# Designing a minibinder against an antibiotic biosynthesis monooxygenase

The target is an antibiotic biosynthesis monooxygenase from Actinomycetes, possibly one domain of a larger protein.

Target sequence: MYVCVNRIRVIGSTEEYERVYREGSDFMATLPGHVRHKLLRSQREPAVYFSVAEWTDAESYRRMCEVPKVREIFDQVSDIIELENHECLIAYQGE

Starting binder, a 74-residue helical protein: SKEALEKFKAELKERARKFISGDFDAEDVKELAEFVKKNYEKFSPEEREETIKALKRRFVFGPDLLDYLLKAIQ

Backbone model:
């Protein structure tokens, strides 16, 4: 299990960011190796989101990154965000 | 300067068009790295931090390319 965690600060329209995120993640869900994704709104930091996306392995994640349609969808908001990307393996998963 | 940083960001966005479409070959990678390094070397510490942020948001879906660019400026 390969987990991509992004912290996103939106410096433009949060409604537009959420719309684009839904569009992009719905498309990603059609790609091989996609498991699930969540977009979380921070309750402490205005206009901050956390994206948690699970992929079966690093290879499936890396293949998704190369798909032009993924890049095209998210380019719609590249100018209105600041982003920190973290590629993770699960160290522990509780009940 | 602010003007130089904003010009850099605009040019970076323009050069990223081929990356988005998937038409980005090895020569494009080399040219992009040279462009980034040349500007980075002239920037203040604060402008360098902004450059790294711009690279991260532009190339989040190019993790190998992003890693290459970040290493080229170190």
């Amino acid at each position: 299990m390969y987990v991509c965690v992004n912290r996103i600060r939106v410096i433009g329209s949060t409604e537009e960011y959420e719309r684009v995120y839904r569009e992009g993640s719905d498309f990603m869900a059609t790609l091989p190796g996609h498991v699930r994704h969540k977009l979380l709104r921070s309750q402490r930091e205005p206009a901050v989101y956390f994206s948690v996306a699970e992929w079966t392995d690093a290879e499936s994640y890396r293949r998704m990154c190369e798909v032009p349609k993924v890049r095209e969808i998210f380019d719609q908001v590249s100018d209105i965000i600041e982003l920190e990307n973290h590629e993770c393996l699960i160290a522990y998963q509780g009940e | 300067s602010k003007e130089a940083l904003e010009k850099f960001k605009a040019e970076l966005k323009e050069r990223a068009r081929k990356f988005i479409s998937g038409d980005f070959d090895a020569e494009d990678v080399k040219e992009l790295a040279e462009f980034v390094k040349k500007n980075y070397e002239k920037f203040s510490p604060e402008e360098r931090e902004e450059t790294i942020k711009a690279l991260k948001r532009r190339f989040v879906f190019g993790p190998d390319l992003l890693d290459y660019l970040l290493k080229a400026i170190q």

The site combines a helical stretch of the target, from Arg62 to Asp75, a loop carrying Ser78 and Asp79, and a strand running from Ile81 to Glu87. It offers both nonpolar side chains and many charged ones, mostly acidic. All structures and binding outcomes here are computer predictions, not measurements. Each mutant is built on the best design so far, the current lead, and compared with it.

## The binder's loop and first helix

Phe61, in the binder's loop, packs against the target's Met64, Cys65, Val70 and Phe74, and its backbone hydrogen-bonds to Arg71. What does changing Phe61 to Leu do?

Prediction: The change is expected to reduce affinity sharply, and the mutant has no reliable pose. Leucine is smaller than phenylalanine and may fill this nonpolar patch less well in this design.

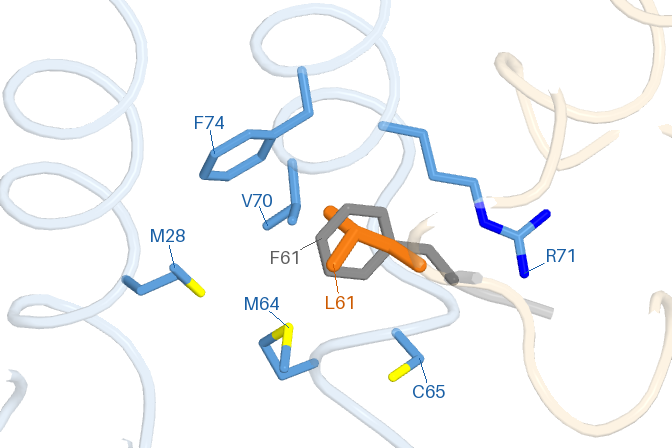
Phe61 to Leu, with the old side chain gray, the new one orange, and target residues including Met64, Cys65, Val70 and Phe74 blue. Here and below, any dashes link polar atoms that lie close in one sampled model; the text counts only contacts that most of the models share.

Ser21, in the binder's first helix, only grazes the target's Pro68. How does Ser21 to Ala fare?

Prediction: Predicted affinity is higher, and this mutant becomes the current lead. Ala21 still only grazes Pro68, while the binder's Arg57 gains a hydrogen bond to the backbone of the target's Ser78. Alanine favors helices more than serine does, so it may steady the binder.

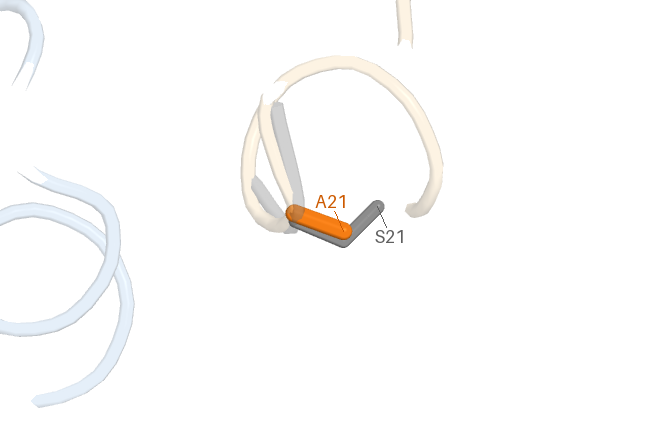
Ser21 to Ala, with no target residue close enough to draw.

The binder's Gly62, in the loop, makes no steady target contact. What follows from Gly62 to Leu?

Prediction: This is a large predicted loss. Leu62 packs on the target's Arg71, whose backbone hydrogen bond with the binder shifts from Phe19 to Ile20. Phe19 also stops packing on Arg71, and Phe61 leaves the target's Cys65. In this design, the added bulk seems to unsettle neighboring contacts.

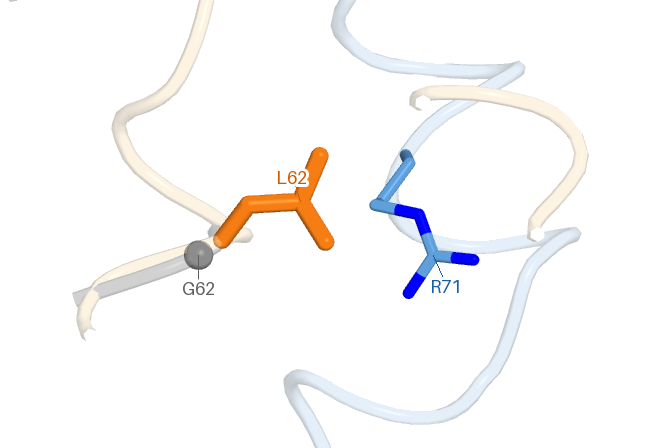
Gly62 to Leu, beside the target's Arg71.

With Ala21 in place, the binder's Phe61 still covers the target's Met64, Cys65, Val70 and Phe74. What does Phe61 to Leu do here?

Prediction: It is again predicted to be very damaging, with no dependable pose. Ala21 is apparently not enough to accommodate the smaller side chain.

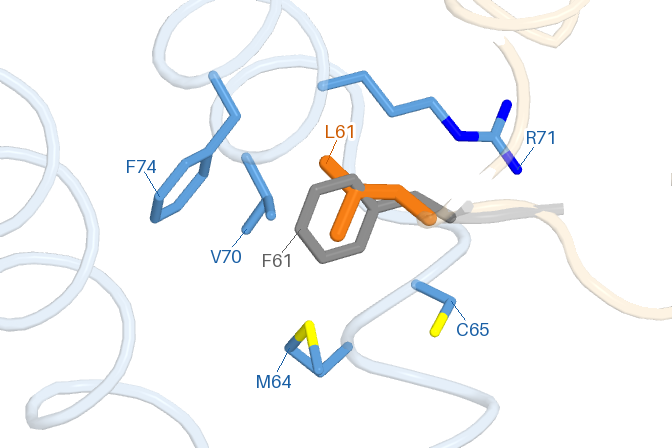
Phe61 to Leu, laid onto the earlier design's pose beside the target's Met64, Cys65, Val70 and Phe74.

And what of the binder's Phe61 to Asn, against the same patch?

Prediction: Predicted affinity is far lower, and no convincing complex forms. Asparagine is small and polar, probably a poor match for a surface where its amide would find few partners.

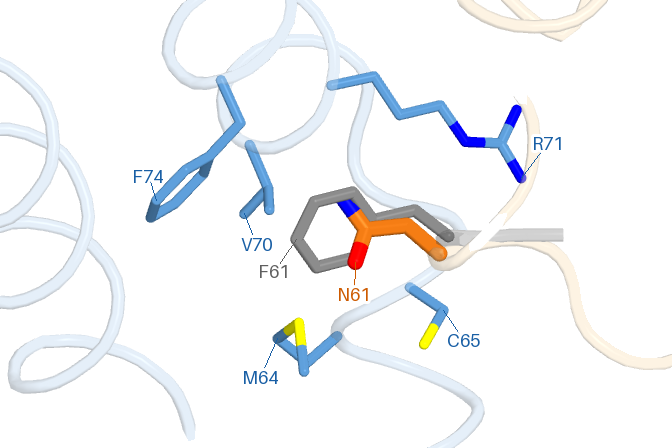
Phe61 to Asn, laid onto the earlier design's pose beside the target's Met64, Cys65, Val70 and Phe74.

## The middle helices and the acidic edge

Ala26, in the binder's second helix, has no lasting contact with the target. What is the effect of Ala26 to Glu?

Prediction: The change is predicted to be tolerated, without benefit, so the current lead stays. Glu26 also stays clear of the target, which probably explains why its charge matters little.

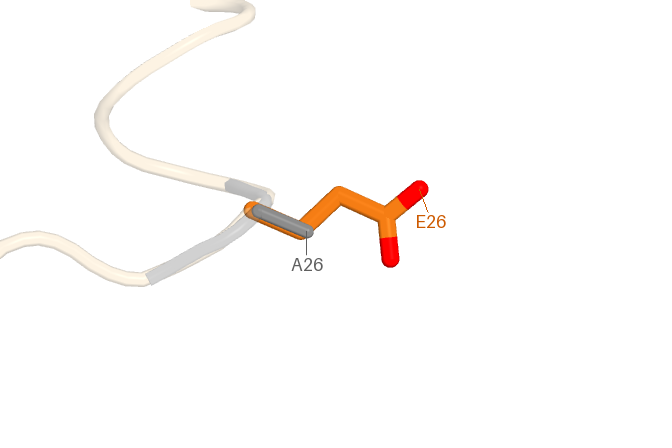
Ala26 to Glu, with no target residue in drawing range.

Arg58, in the binder's third helix, forms salt bridges with the target's Asp75 and Asp79. How does Arg58 to Phe compare?

Prediction: A steep drop in affinity is expected, and the binder cannot be placed with confidence. A neutral ring cannot pair with the aspartates, and it would likely shield them from water without compensation.

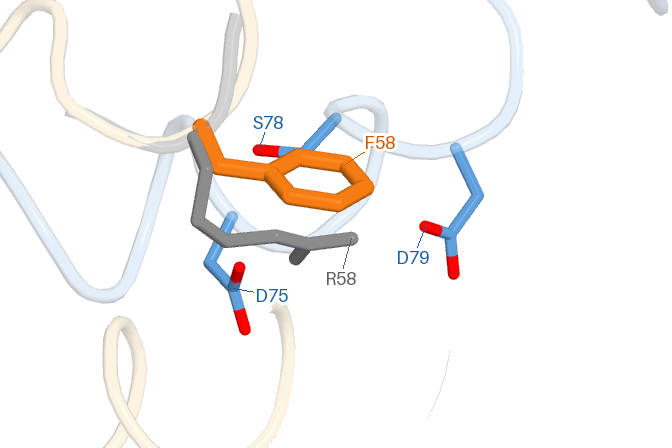
Arg58 to Phe, laid onto the earlier design's pose near the target's Asp75, Ser78 and Asp79.

The binder's Val29, in the second helix, makes no steady target contact. Arg57 hydrogen-bonds to the backbone of the target's Ser78 and packs on Ile81, while Phe61 covers the nonpolar patch. What happens with Val29 to Lys, Arg57 to Ala and Phe61 to Leu together?

Prediction: The combination is predicted to be advantageous, and all three changes enter the current lead. Leu61 keeps the contacts Phe61 made and also packs on the target's Arg71. Ala57 hydrogen-bonds to Ser78 through its own backbone, and Lys29 stays off the target. The binder's Arg58 now packs on Ser78, while its Glu50 comes near the target's like-charged Glu82.

Leu61 alone is a large predicted loss, so its fit seems to depend on one or both companion changes. Perhaps they let the binder settle differently, but none can be credited individually.

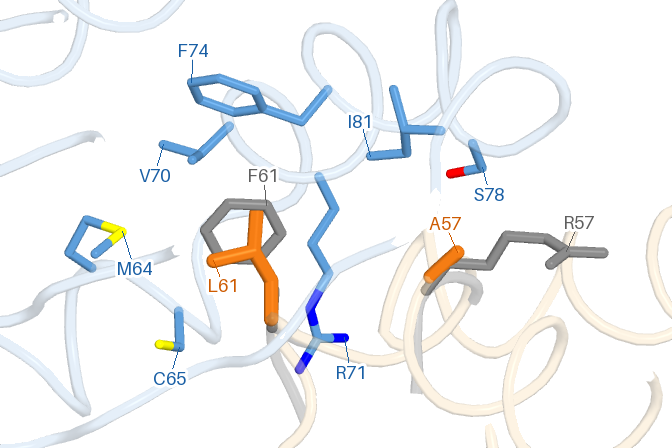
Phe61 to Leu and Arg57 to Ala, with target residues including Cys65, Arg71, Phe74, Ser78 and Ile81.

## Around the loop and the target's Arg71

The binder's Val60 rests on Leu83 and Asn85 of the target's strand. What comes of Val60 to Tyr?

Prediction: Predicted affinity falls greatly. Tyr60 packs on the target's Phe74 instead, and the binder's Phe59 takes over Leu83 and Asn85. Although Lys13 gains packing on the target's Asp79, Arg58 loses its salt bridge to Asp75 and Leu61 leaves Met64. The ring is probably too large for valine's place and displaces the loop.

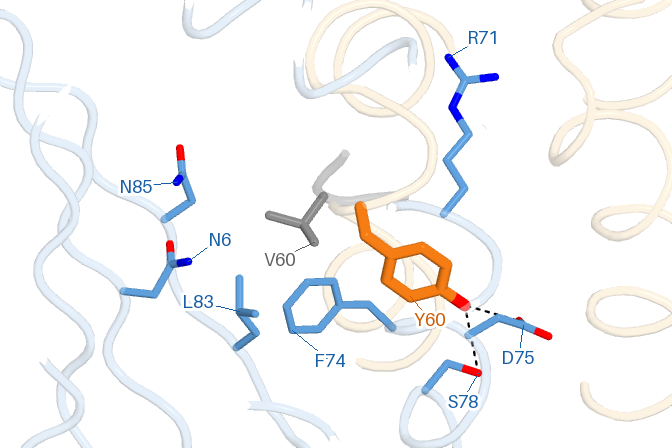
Val60 to Tyr, among target residues including Phe74, Leu83 and Asn85.

In the current lead, the binder's Gly62 just brushes the target's Arg71. How does Gly62 to Leu fare in this setting?

Prediction: Predicted affinity is about the same, and glycine is kept. Leu62 packs on Arg71, the backbone hydrogen bond again moves from the binder's Phe19 to Ile20, and Leu61 leaves the target's Cys65. This resembles the rearrangement in the earlier Leu62 mutant, so the contacts do not explain the different outcomes. The cost of bulk here appears to depend on the rest of the binder.

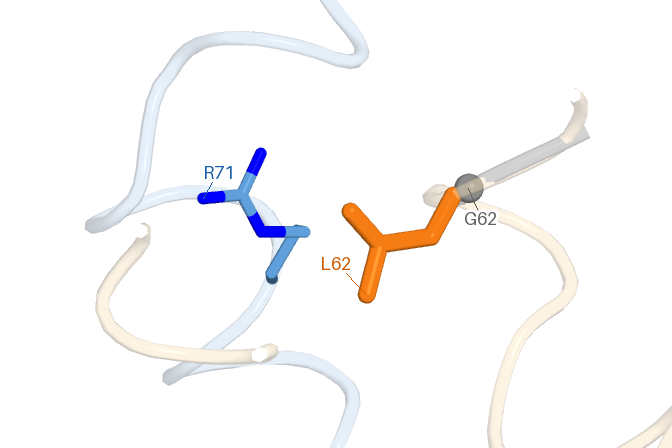
Gly62 to Leu, next to the target's Arg71.

Arg17, in the binder's first helix, has no steady partner on the target. What does Arg17 to Lys do?

Prediction: The change is expected to be neutral and is not carried forward. Lys17 keeps the positive charge and likewise finds no partner.

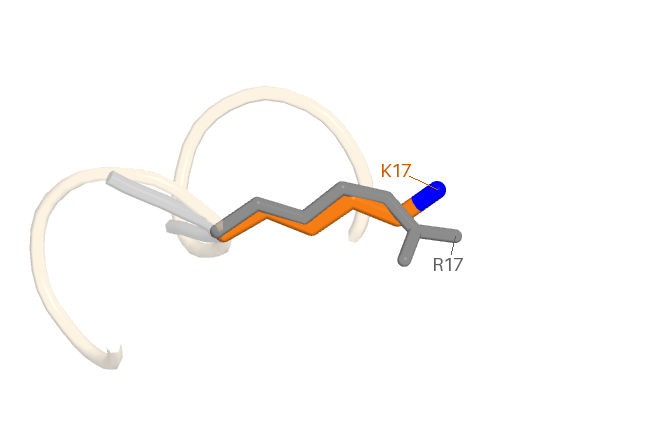
Arg17 to Lys, with no target residue near enough to show.

The backbone of the binder's Phe19 hydrogen-bonds to the target's Arg71, Ala21 grazes Pro68, and Leu61 sits in the nonpolar patch. What results from Phe19 to Tyr, Ala21 to Arg and Leu61 to Ala together?

Prediction: The set is predicted to be severely damaging, leaving no trustworthy pose. Alanine would leave much of the patch uncovered, a plausible cause, though the other two changes may share the blame.

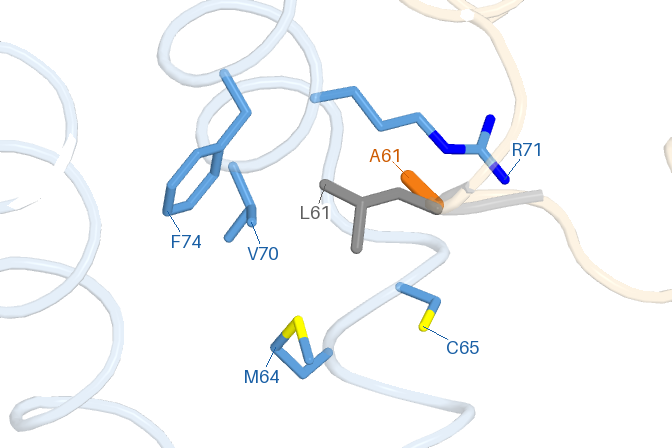
Leu61 to Ala, laid onto the earlier design's pose beside the target's Met64, Cys65, Val70 and Phe74.

Pro63, at the start of the binder's fourth helix, packs on the target's Cys65. What is the outcome of Pro63 to Asn?

Prediction: The predicted loss is large, and the mutant has no well-defined pose. Proline supplies a nonpolar ring and restrains the backbone just after the loop. Flexible, polar asparagine probably gives up both benefits.

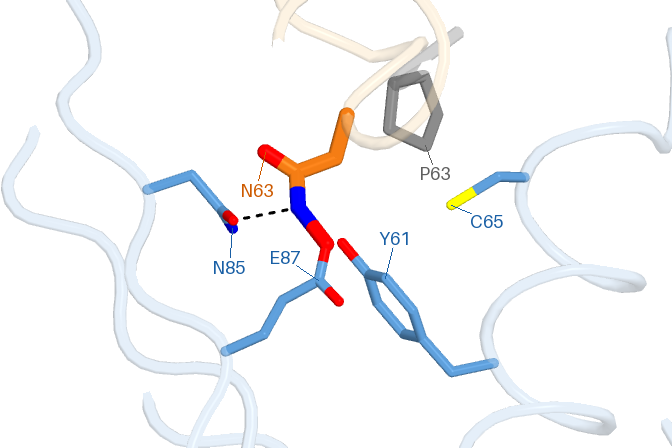
Pro63 to Asn, near the target's Tyr61, Cys65, Asn85 and Glu87.

## The flanks of the interface

Ala54, in the binder's third helix, makes no steady target contact. What about Ala54 to Val?

Prediction: The change is expected to enhance affinity, and Val54 joins the current lead. It makes no steady target contact either, and the binder's Arg58 stops packing on the target's Ser78. The contacts do not account for the gain; better packing within the binder is one possibility.

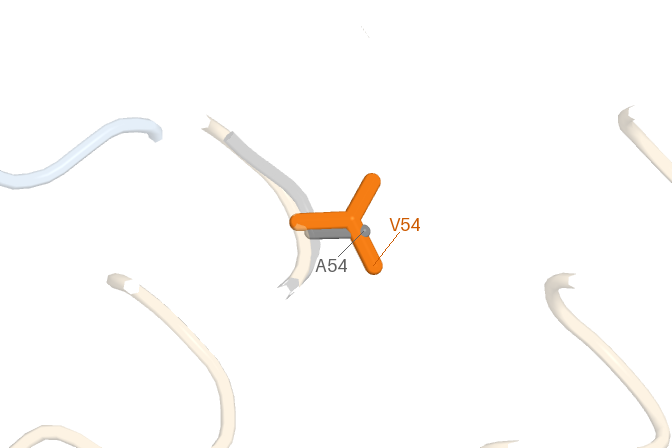
Ala54 to Val, with no target residue close enough to appear.

The binder's Lys13 forms a salt bridge with the target's Asp79, while Lys53 and Lys56 pack on and pair with Glu82 and Glu84, respectively. What do Lys13 to Leu, Lys53 to Glu and Lys56 to Glu do together?

Prediction: Predicted affinity is much lower, and no credible pose emerges. The changes remove these salt bridges and set glutamates opposite glutamates. Repulsion is a likely contributor, but the share of each change is unknown.

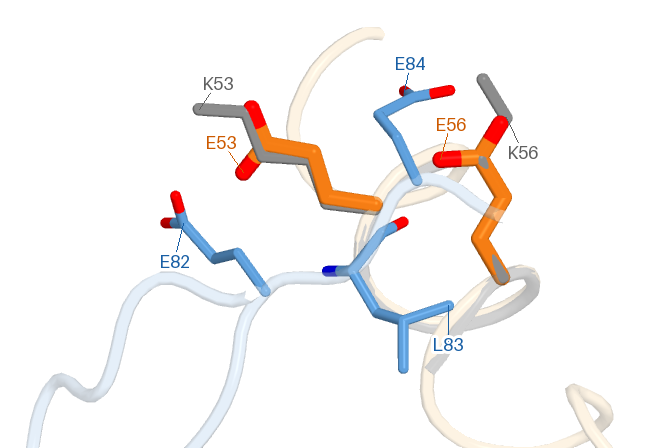
Lys56 to Glu and Lys53 to Glu, laid onto the earlier design's pose beside the target's Glu82, Leu83 and Glu84.

Lys2, near the binder's N-terminus, has no steady contact with the target. How does Lys2 to Met fare?

Prediction: Little change in affinity is expected, and the current lead stands. Met2 stays off the target. The binder's Lys56 loses its salt bridge to the target's Glu84, suggesting that this pair alone is not essential.

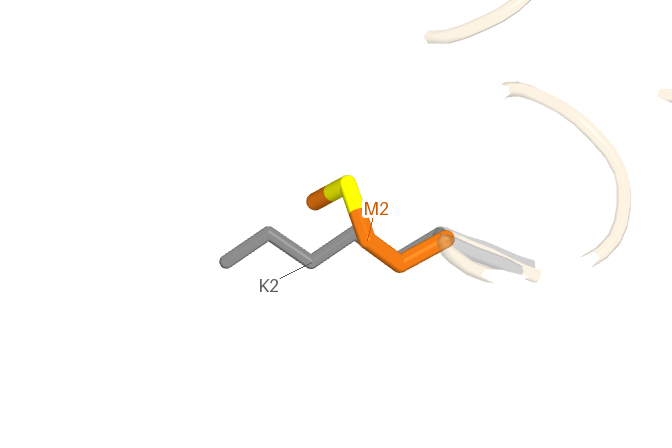
Lys2 to Met, with no target residue within drawing distance.

## The whole interface

The best design carries Ser21 to Ala, Val29 to Lys, Ala54 to Val, Arg57 to Ala and Phe61 to Leu. Its predicted affinity is far higher than that of the start, and its interface is modelled with confidence.

Final sequence: SKEALEKFKAELKERARKFIAGDFDAEDKKELAEFVKKNYEKFSPEEREETIKVLKARFVLGPDLLDYLLKAIQ

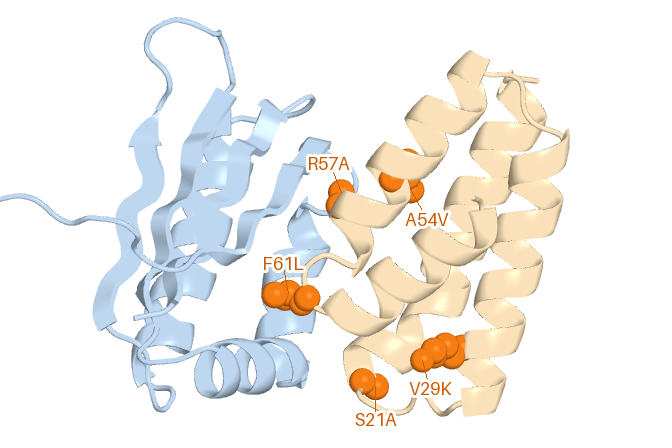
The final complex, with the target pale blue, the binder pale orange and the side chains that differ from the start as orange spheres.

The predictions favor a nonpolar core built around the binder's loop. Position 61 needs a sizeable hydrophobic side chain against the target's Cys65, Val70 and Phe74, with leucine favored only alongside Lys29 and Ala57. Compact Val60 suits the target's Leu83 and Asn85, glycine is the safer choice at binder position 62, and Pro63 suits the target's Arg62 and Cys65. The binder's Phe19 and Ile20 flank this core at the target's Arg71.

Around the core, the predictions favor complementary charge: the binder's Arg58 against Asp75 and Asp79, and its Lys13, Lys53 and Lys56, tested only as a group, against Asp79, Glu82 and Glu84. The binder's Asp64 pairs with the target's Arg62 throughout the comparison of start and finish, but is never varied. Ala21 and Val54 bring predicted gains despite little or no direct contact.

The predictions argue against a bulky ring at binder position 60, asparagine at 61 or 63, and replacing the positive charges that face the target's acidic edge.